# Designing an antibody against a ketosteroid isomerase-related protein

An arginine on a loop near the N-terminus marks this site on a ketosteroid isomerase-related protein from Actinomycetes. Nearby lie acidic side chains and a patch of prolines and leucines. All structures and outcomes here are computed, and none is experimentally confirmed.

Target: MSAIRTTITPADVAHRWAAAWSAPTPDAFVDLYAEDGEYFDVTFGVRRRGHDLIATRHRLWHAAVSDCGMTVDDVHTGDGFVVVEVTGRGTFSGDDLGGGKMKATGKPFSGRSVAVLVLNPELEIVSCREYYDRAVMPGGAATPFGE

Starting Fv: VH: EVKLHQSGAELVNPGASVKISCKAPGYTRKKNIIEWVKQRPGHGLEWIGEIDIKDGKTNYNEKFKDKATFTADTSSNTAYMQLSSLTSDDSAVYYCAKGFITYWGQGTTVTVSS VL: DIELTQSPSSMYASLGERVTITCKASQDVNKHLNWFQQKPGKSPKTLIYHASWLADGVPSRFSGSGSGQDYSLIISSLEFEDMGIYYCLQLNDTTATFGGGTKLELK

In silico complex, binder last:
């Protein structure tokens, strides 16, 4: 491998993205994004553009959720993007979320999430859209699976 | 959008040196890798090497390691390539590129006079 | 160094014709392969990166495919503006290398 060039695959980006959520600091997470990249938490309806705001999202999540972890269930590669299916877990025992409107439950949770990662030629994330059910992750509520 | 701007054309004497610049977008936290490419008239493209503007680390094509020297100025986001001991074989268009050679500069023509 | 062999080295084709240009690597380049178009007196223009991903602003008649050692650039229906020289490039190794080029001219 080049001493200064990184020769990773699009699938490697997805795995690094999931692993970086488990890391206690935002460095590995923000480093995956282009300098002007965007993280869109579709579930909370919040867009964060640029490394400083993306780092803030990571810090807020870790301040709310102890023992935060994310494991990859599957990865799908398309032209210019990857989709990663993950299982997120932790305990919602820290700070409230959503400006205080979502109160910490004090309870453990485990829930599925999916993210769409749009990549530039350097395989940096220019856009991430993450979809999940906040009543389950981090809310901890059981999600109905039909009738 | 990535835009690269190179310094202007050079007419130089044999045996002299020349220094070409390539101004890149400003990044504050990330690697900022610039590739250098040579194209002689009527010839294909040759990779010369690369430099990371952020930390100055370089990687040279062995063919060019005694010809080209890369430097960078992080504060101005500018990469430089110096070509030494110029001969007629060094007359070429020199490109800088970024994004793993997906964004190209406009080229700098170097002409070594007879 | 990884050698890239482009075929053909030159060709003539008619407007509307399907054109295929190949790039064979001396070893697996793991889809770290770009395609460029260059017109006389101009900088190269990136068409395809990561073997098959179409660069922004490139017409959909261009496509790339391949894996391992064998890669192709396809123009589904040749247009007048597609004249030029086409190059492949691999970046899988410490030393990046270009193919020798394919000159495409209209009949």
């Amino acid at each position: 491998m080049s001493a200064i060039r990184t020769t990773i695959t699009p699938a490697d980006v997805a795995h690094r993205w999931a692993a970086a959520w488990s890391a206690p600091t935002p460095d590995a997470f923000v480093d995956l994004y282009a300098e002007d990249g965007e993280y869109f938490d579709v579930t909370f309806g919040v867009r964060r553009r640029g490394h400083d705001l993306i780092a803030t999202r990571h810090r807020l999540w870790h301040a709310a959720v102890s023992d935060c972890g994310m494991t990859v269930d599957d990865v799908h590669t398309g032209d210019g993007f990857v989709v990663v299916e993950v299982t997120g877990r932790g305990t919602f025992s820290g700070d409230d979320l959503g400006g205080g409107k979502m109160k910490a439950t004090g309870k453990p949770f485990s829930g599925r999430s999916v993210a769409v990662l749009v990549l530039n030629p350097e395989l940096e994330i220019v856009s991430c859209r993450e979809y999940y059910d906040r009543a389950v992750m981090p809310g901890g509520a059981a999600t109905p699976f039909g009738e | 959008e990535v835009k690269l701007h190179q310094s202007g054309a050079e007419l130089v004497n044999p045996g002299a040196s020349v220094k070409i610049s390539c101004k890149a977008p400003g990044y504050t936290r990330k690697k900022n890798i610039i590739e250098w490419v040579k194209q002689r008239p009527g010839h294909g493209l040759e990779w010369i090497g690369e430099i990371d503007i952020k930390d100055g680390k370089t990687n040279y094509n062995e063919k060019f390691k005694d010809k080209a020297t890369f430097t960078a100025d992080t504060s101005s986001n500018t990469a430089y390539m110096q070509l030494s001991s110029l001969t007629s074989d060094d007359s070429a268009v020199y490109y800088c590129a970024k994004g793993f050679i997906t964004y190209w500069g406009q080229g700098t023509t170097v002409t070594v006079s007879s | 160094d990884i050698e890239l062999t482009q075929s053909p080295s030159s060709m003539y084709a008619s407007l509307g014709e399907r054109v295929t240009i190949t790039c064979k690597a001396s070893q697996d380049v793991n889809k770290h392969l770009n395609w460029f178009q260059q017109k006389p007196g101009k900088s190269p223009k990136t068409l395809i990166y990561h073997a098959s991903w179409l660069a922004d602003g490139v017409p959909s008649r261009f496509s790339g495919s391949g894996s391992g050692q064998d890669y192709s650039l396809i123009i589904s229906s040749l247009e007048f503006e597609d004249m030029g020289i086409y190059y492949c490039l691999q970046l899988n190794d410490t030393t990046a290398t270009f193919g020798g080029g394919t000159k495409l001219e209209l009949k």

HC and LC mark the antibody's heavy and light chains, each numbered sequentially; unprefixed residues belong to the target. Each candidate is compared with the parent, the best design so far.

## HC G99D, LC W53L

Problem: What do an acid in CDR-H3 and a smaller CDR-L2 side chain do?

Solution: The candidate ranks far lower and cannot be placed reliably. In the parent, LC W53 covers P10, D79, G80, L119 and L123. Leucine may cover too little, or the aspartate may repel E122.

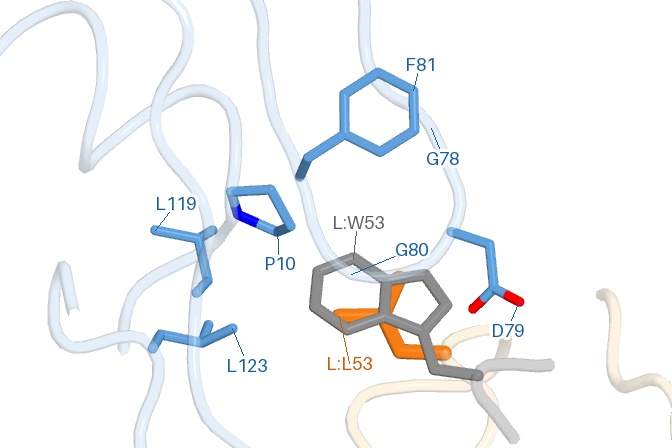
LC W53L near P10, D79, L119 and L123, with the old side chain gray, the new one orange and the target blue. Each close-up shows one of several predicted models, with close polar atoms joined by dashes; only those that persist from model to model count as bonds in the text.

## HC E35W/K57W

Problem: How do tryptophans fare in CDR-H1 and CDR-H2?

Solution: Predicted binding is much weaker, with no trustworthy pose. The replacements remove the HC E35 salt bridge to R5 and the HC K57 packing on I4; the rings may also crowd that loop.

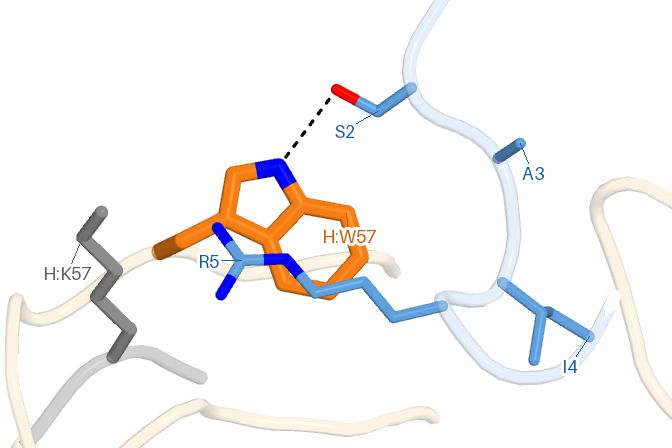
HC K57W beside I4 and R5.

## LC H32K/S52T

Problem: What follows from lysine in CDR-L1 and threonine in CDR-L2?

Solution: The modelled interaction gets stronger, making this the parent. LC T52 hydrogen-bonds to D79, which serine only grazed. That may outweigh looser contact with T7 at LC 32 and the loss of HC E35's bridge to R5, though neither replacement is tested alone.

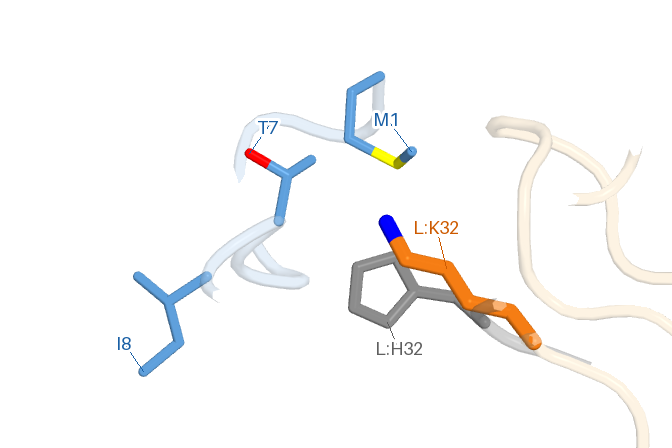
LC H32K near T7 and I8.

## HC Y27R/T102V, LC N92I

Problem: What about a CDR-H1 arginine with greasier residues in both third loops?

Solution: This candidate ranks higher and becomes the parent. Where tyrosine touched E35 and H51, HC R27 forms salt bridges with E35, E122 and E124. HC V102 keeps the packing on P121, and LC I92 newly rests on T7. Matching the acidic cluster plausibly contributes.

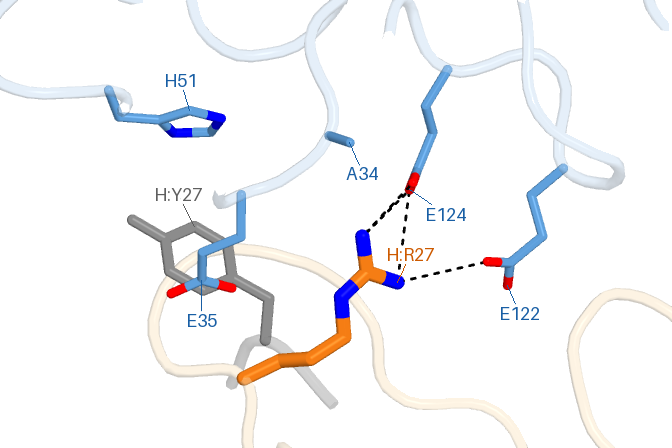
HC Y27R with E35, H51, E122 and E124.

## HC N59R/G99P/Y103E

Problem: How does a CDR-H2 arginine combine with proline and glutamate in CDR-H3?

Solution: The set is predicted to impair binding. HC R59 reaches M1 but brings positive charge close to R5. HC P99 meets E122, while HC E103 gives up the tyrosine's packing on P121. Repulsion and lost packing are both plausible costs.

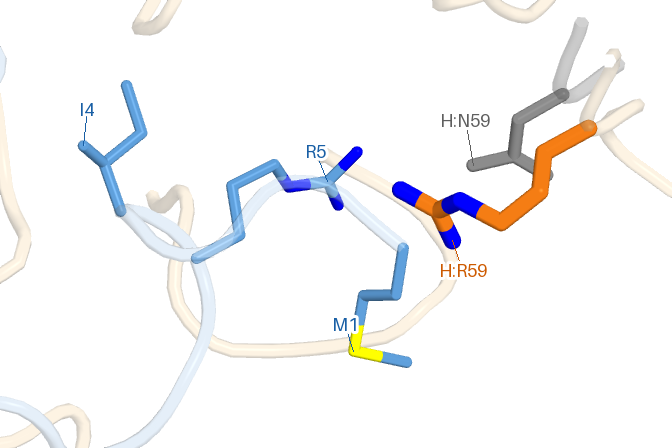
HC N59R near M1, I4 and R5.

## LC Y49W/L91N/D93E

Problem: What comes of a larger framework ring and altered CDR-L3 side chains?

Solution: The candidate ranks lower. LC W49 adds N120 to its P121 contact, and LC N91 keeps a backbone bond to R5. LC E93, however, loses the aspartate's hydrogen bonds to R5 and T7, suggesting that the right charge is not enough.

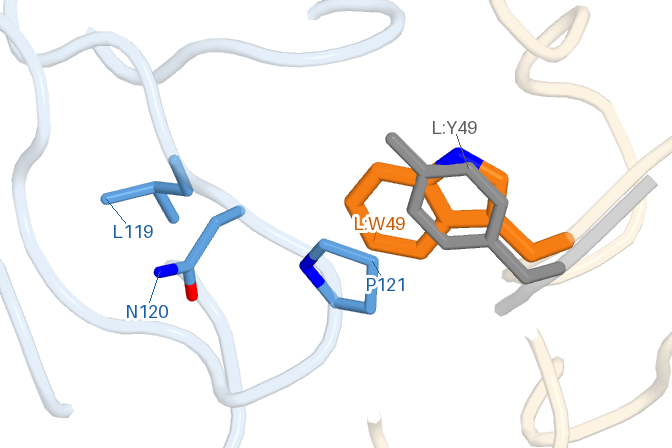
LC Y49W beside N120 and P121.

## HC K98R/V102L, LC L91T

Problem: What happens with longer residues in CDR-H3 and threonine in CDR-L3?

Solution: The modelled interaction gets much weaker. HC R98 bridges to E122, HC L102 extends from P121 to E122, and LC T91 retains the R5 bond. Yet HC F100 leaves R5, HC R27 loses E35, and HC R29 trades D52 for D27 and D31. The local gains may shift the wider fit.

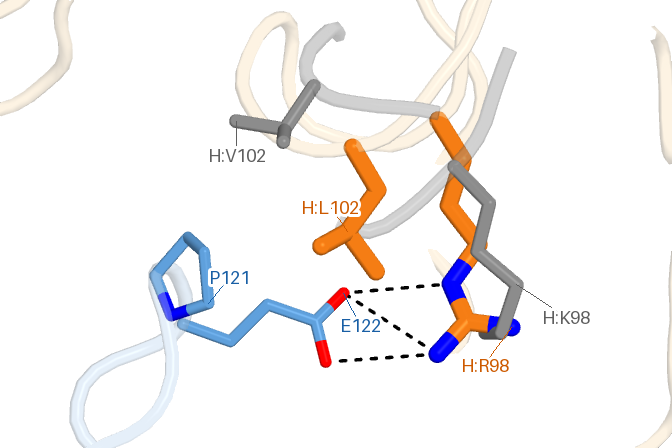
HC V102L and HC K98R beside P121 and E122.

## HC D52G/K57N, LC D93K

Problem: How does a less charged CDR-H2 pair with a charge reversal in CDR-L3?

Solution: The result ranks far lower. LC K93 keeps the R5 backbone bond but loses T7, and HC R27's salt bridges vanish. HC N57 exchanges an S2 hydrogen bond for I4 packing; HC 52 still only brushes I4. Lysine near R5 may be unfavorable.

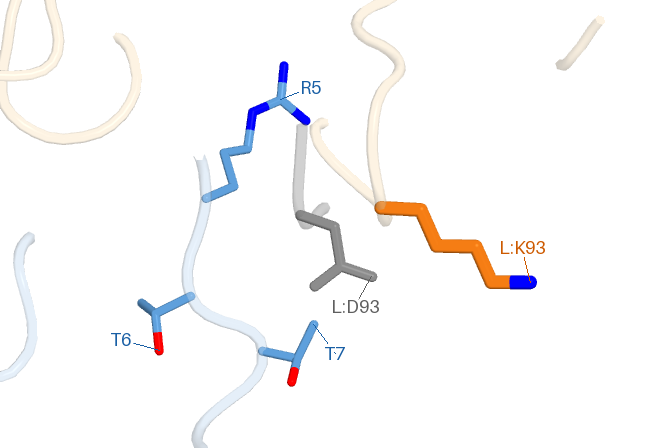
LC D93K near R5, T6 and T7.

## HC T28N, LC Y49L/T52H

Problem: What do asparagine in CDR-H1, leucine in the framework and histidine in CDR-L2 bring?

Solution: This design is predicted to bind far more weakly. HC N28 preserves the bonds to E35 and LC L49 still meets P121, but LC H52 loses the D79 hydrogen bond. Bridges from HC R27 to E35 and HC R29 to D52 also go, so the cause may be shared.

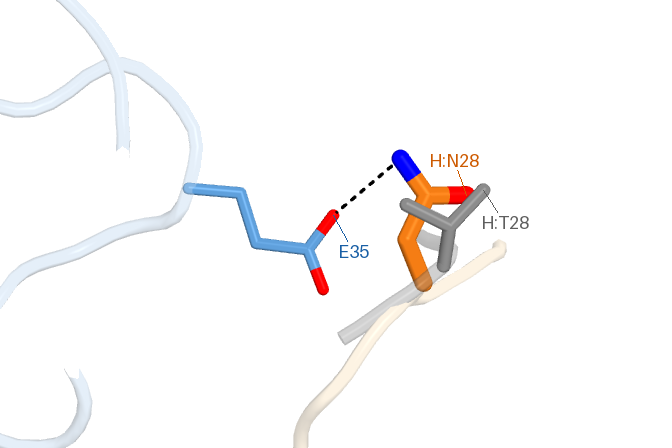
HC T28N beside E35.

## HC I33Y, LC K32R/D93L

Problem: What is the effect of bulkier first loops and leucine in CDR-L3?

Solution: Predicted binding weakens. LC R32 bonds to the T6 backbone as well as that of I8. However, HC Y33 loses the isoleucine's packing on I4, and LC L93, lacking a polar side chain, loses T7. These losses probably outweigh the gain.

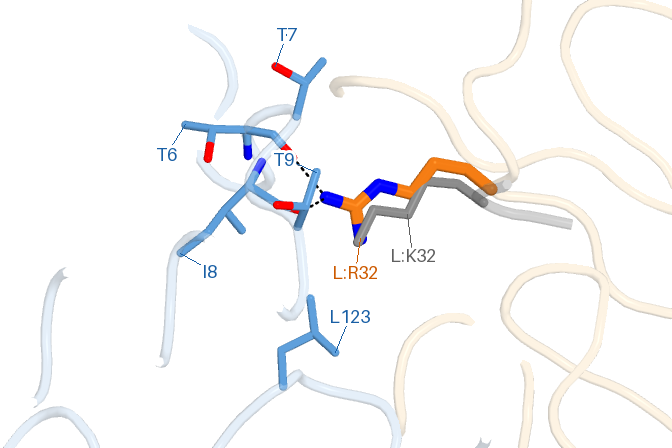
LC K32R along T6, T7 and I8.

## HC R27I/G99L, LC T52I

Problem: How do aliphatic residues fare in CDR-H1, CDR-H3 and CDR-L2?

Solution: The candidate ranks far lower, and its pose is uncertain. Isoleucine can supply neither HC R27's salt bridges nor LC T52's hydrogen bond to D79. Leucine at HC 99 may also crowd P121 and E122.

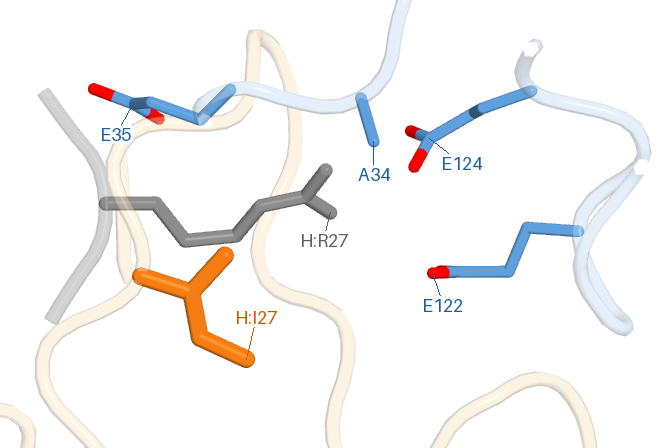
HC R27I, laid onto the parent's pose, near E35, E122 and E124.

## HC R29D, LC N30R

Problem: What if CDR-H1 turns more negative and CDR-L1 more positive?

Solution: The modelled interaction gets weaker. LC R30 settles against T7, but HC D29 loses the arginine's contacts with E35, H51 and D52, and HC R27 lets go of E122 and E124. An acid may sit poorly among the target's acids.

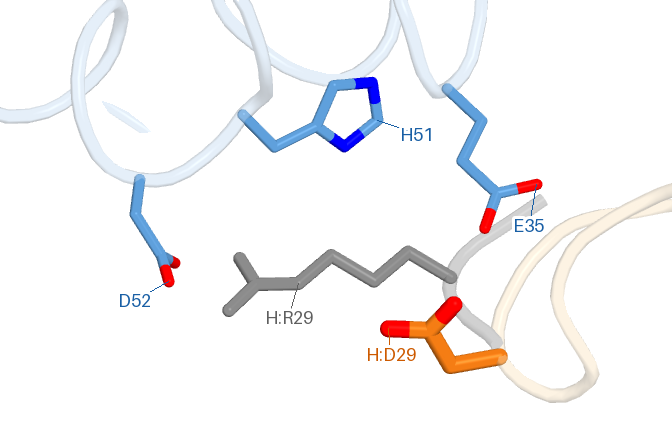
HC R29D with E35, H51 and D52.

## HC R29F/T58K/G99N

Problem: What do phenylalanine in CDR-H1, lysine in CDR-H2 and asparagine in CDR-H3 do?

Solution: They are predicted to impair binding severely. HC F29 loses the arginine's contacts, and HC 58 remains marginal to I4. HC N99 gains a backbone bond to E122, but HC R27's bridges disappear, suggesting that the heavy chain settles differently.

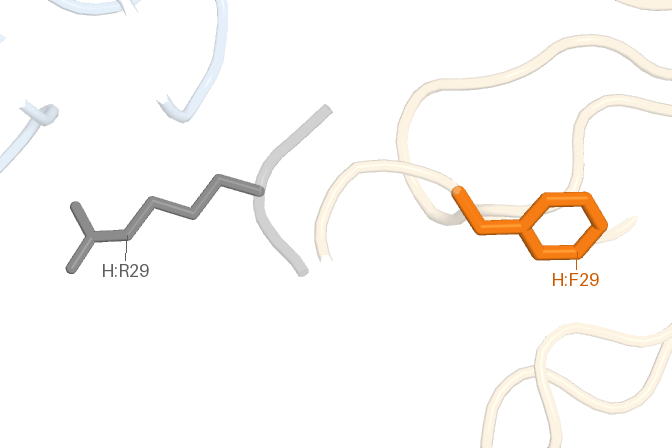
HC R29F, with the old binder laid onto the new pose and no target residue near enough to draw.

## HC E35L/Y103L, LC T94S

Problem: How do leucines in CDR-H1 and CDR-H3 combine with serine in CDR-L3?

Solution: The candidate ranks much lower. The parent has regained the HC E35 bridge to R5, which leucine cannot make, and HC L103 loses the ring's contact with P121. LC S94 packs against A3, apparently little compensation.

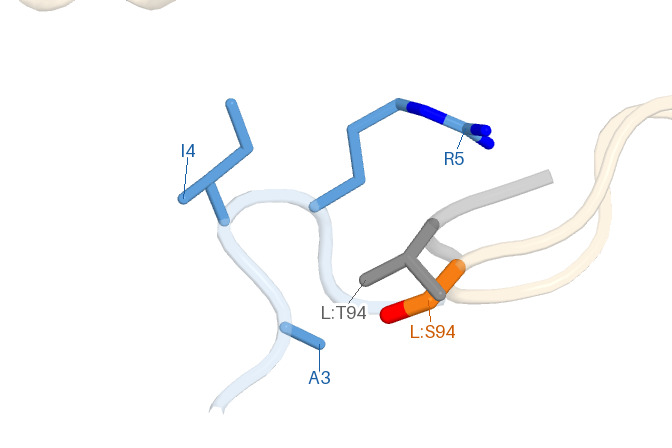
LC T94S near A3, I4 and R5.

## HC R29N/F100L, LC T94D

Problem: What results from asparagine in CDR-H1, leucine in CDR-H3 and aspartate in CDR-L3?

Solution: This candidate is predicted to bind more tightly and is kept. HC N29 drops H51 and D52 but, unlike aspartate or phenylalanine, retains the backbone bond to E35. HC L100 still packs on R5 and E122, and LC D94 stays at the fringe of A3 and R5. LC K32 gains T7 while HC R27 loses E35. These contacts do not clearly explain the improvement.

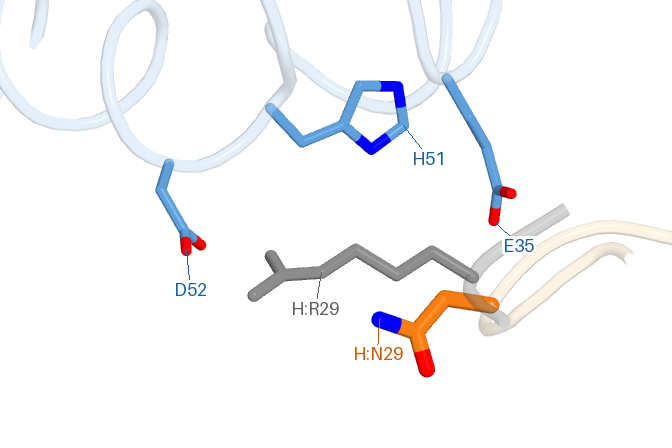
HC R29N with E35, H51 and D52.

## The resulting design

The best design carries HC Y27R/R29N/F100L/T102V and LC H32K/S52T/N92I/T94D. It ranks far higher than the start, with a confidently predicted interface.

Final Fv: VH: EVKLHQSGAELVNPGASVKISCKAPGRTNKKNIIEWVKQRPGHGLEWIGEIDIKDGKTNYNEKFKDKATFTADTSSNTAYMQLSSLTSDDSAVYYCAKGLIVYWGQGTTVTVSS VL: DIELTQSPSSMYASLGERVTITCKASQDVNKKLNWFQQKPGKSPKTLIYHATWLADGVPSRFSGSGSGQDYSLIISSLEFEDMGIYYCLQLIDDTATFGGGTKLELK

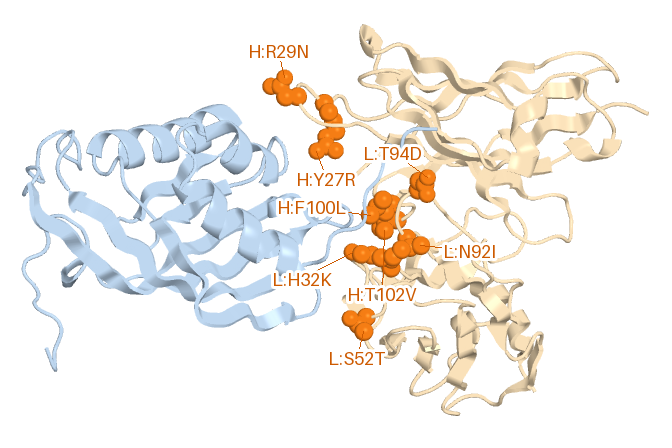
The final complex, target pale blue and binder pale orange, with side chains changed from the start as orange spheres.

## What this target wants

Replacements always came in groups, so single-position preferences are inferences. Along the N-terminal loop, the predictions favor acids at HC 35 and HC 50 for R5, isoleucine at HC 33 for I4, and aspartate at LC 93 for T7, with CDR-L3 backbone bonds to R5.

For D31, E122 and E124, they favor basic residues at HC 27 and HC 30, while HC 28 and HC 29 hold E35 through their backbones. D79 suits threonine at LC 52. Packing comes from LC W53 on the proline and leucine patch, HC L100 on R5 and E122, and HC V102, HC Y103 and LC Y49 on P121.

The predictions argue against new positive charge near R5, an acid or phenylalanine at HC 29, replacing the glycine at HC 99, and hydrophobic residues where polar partners meet the target.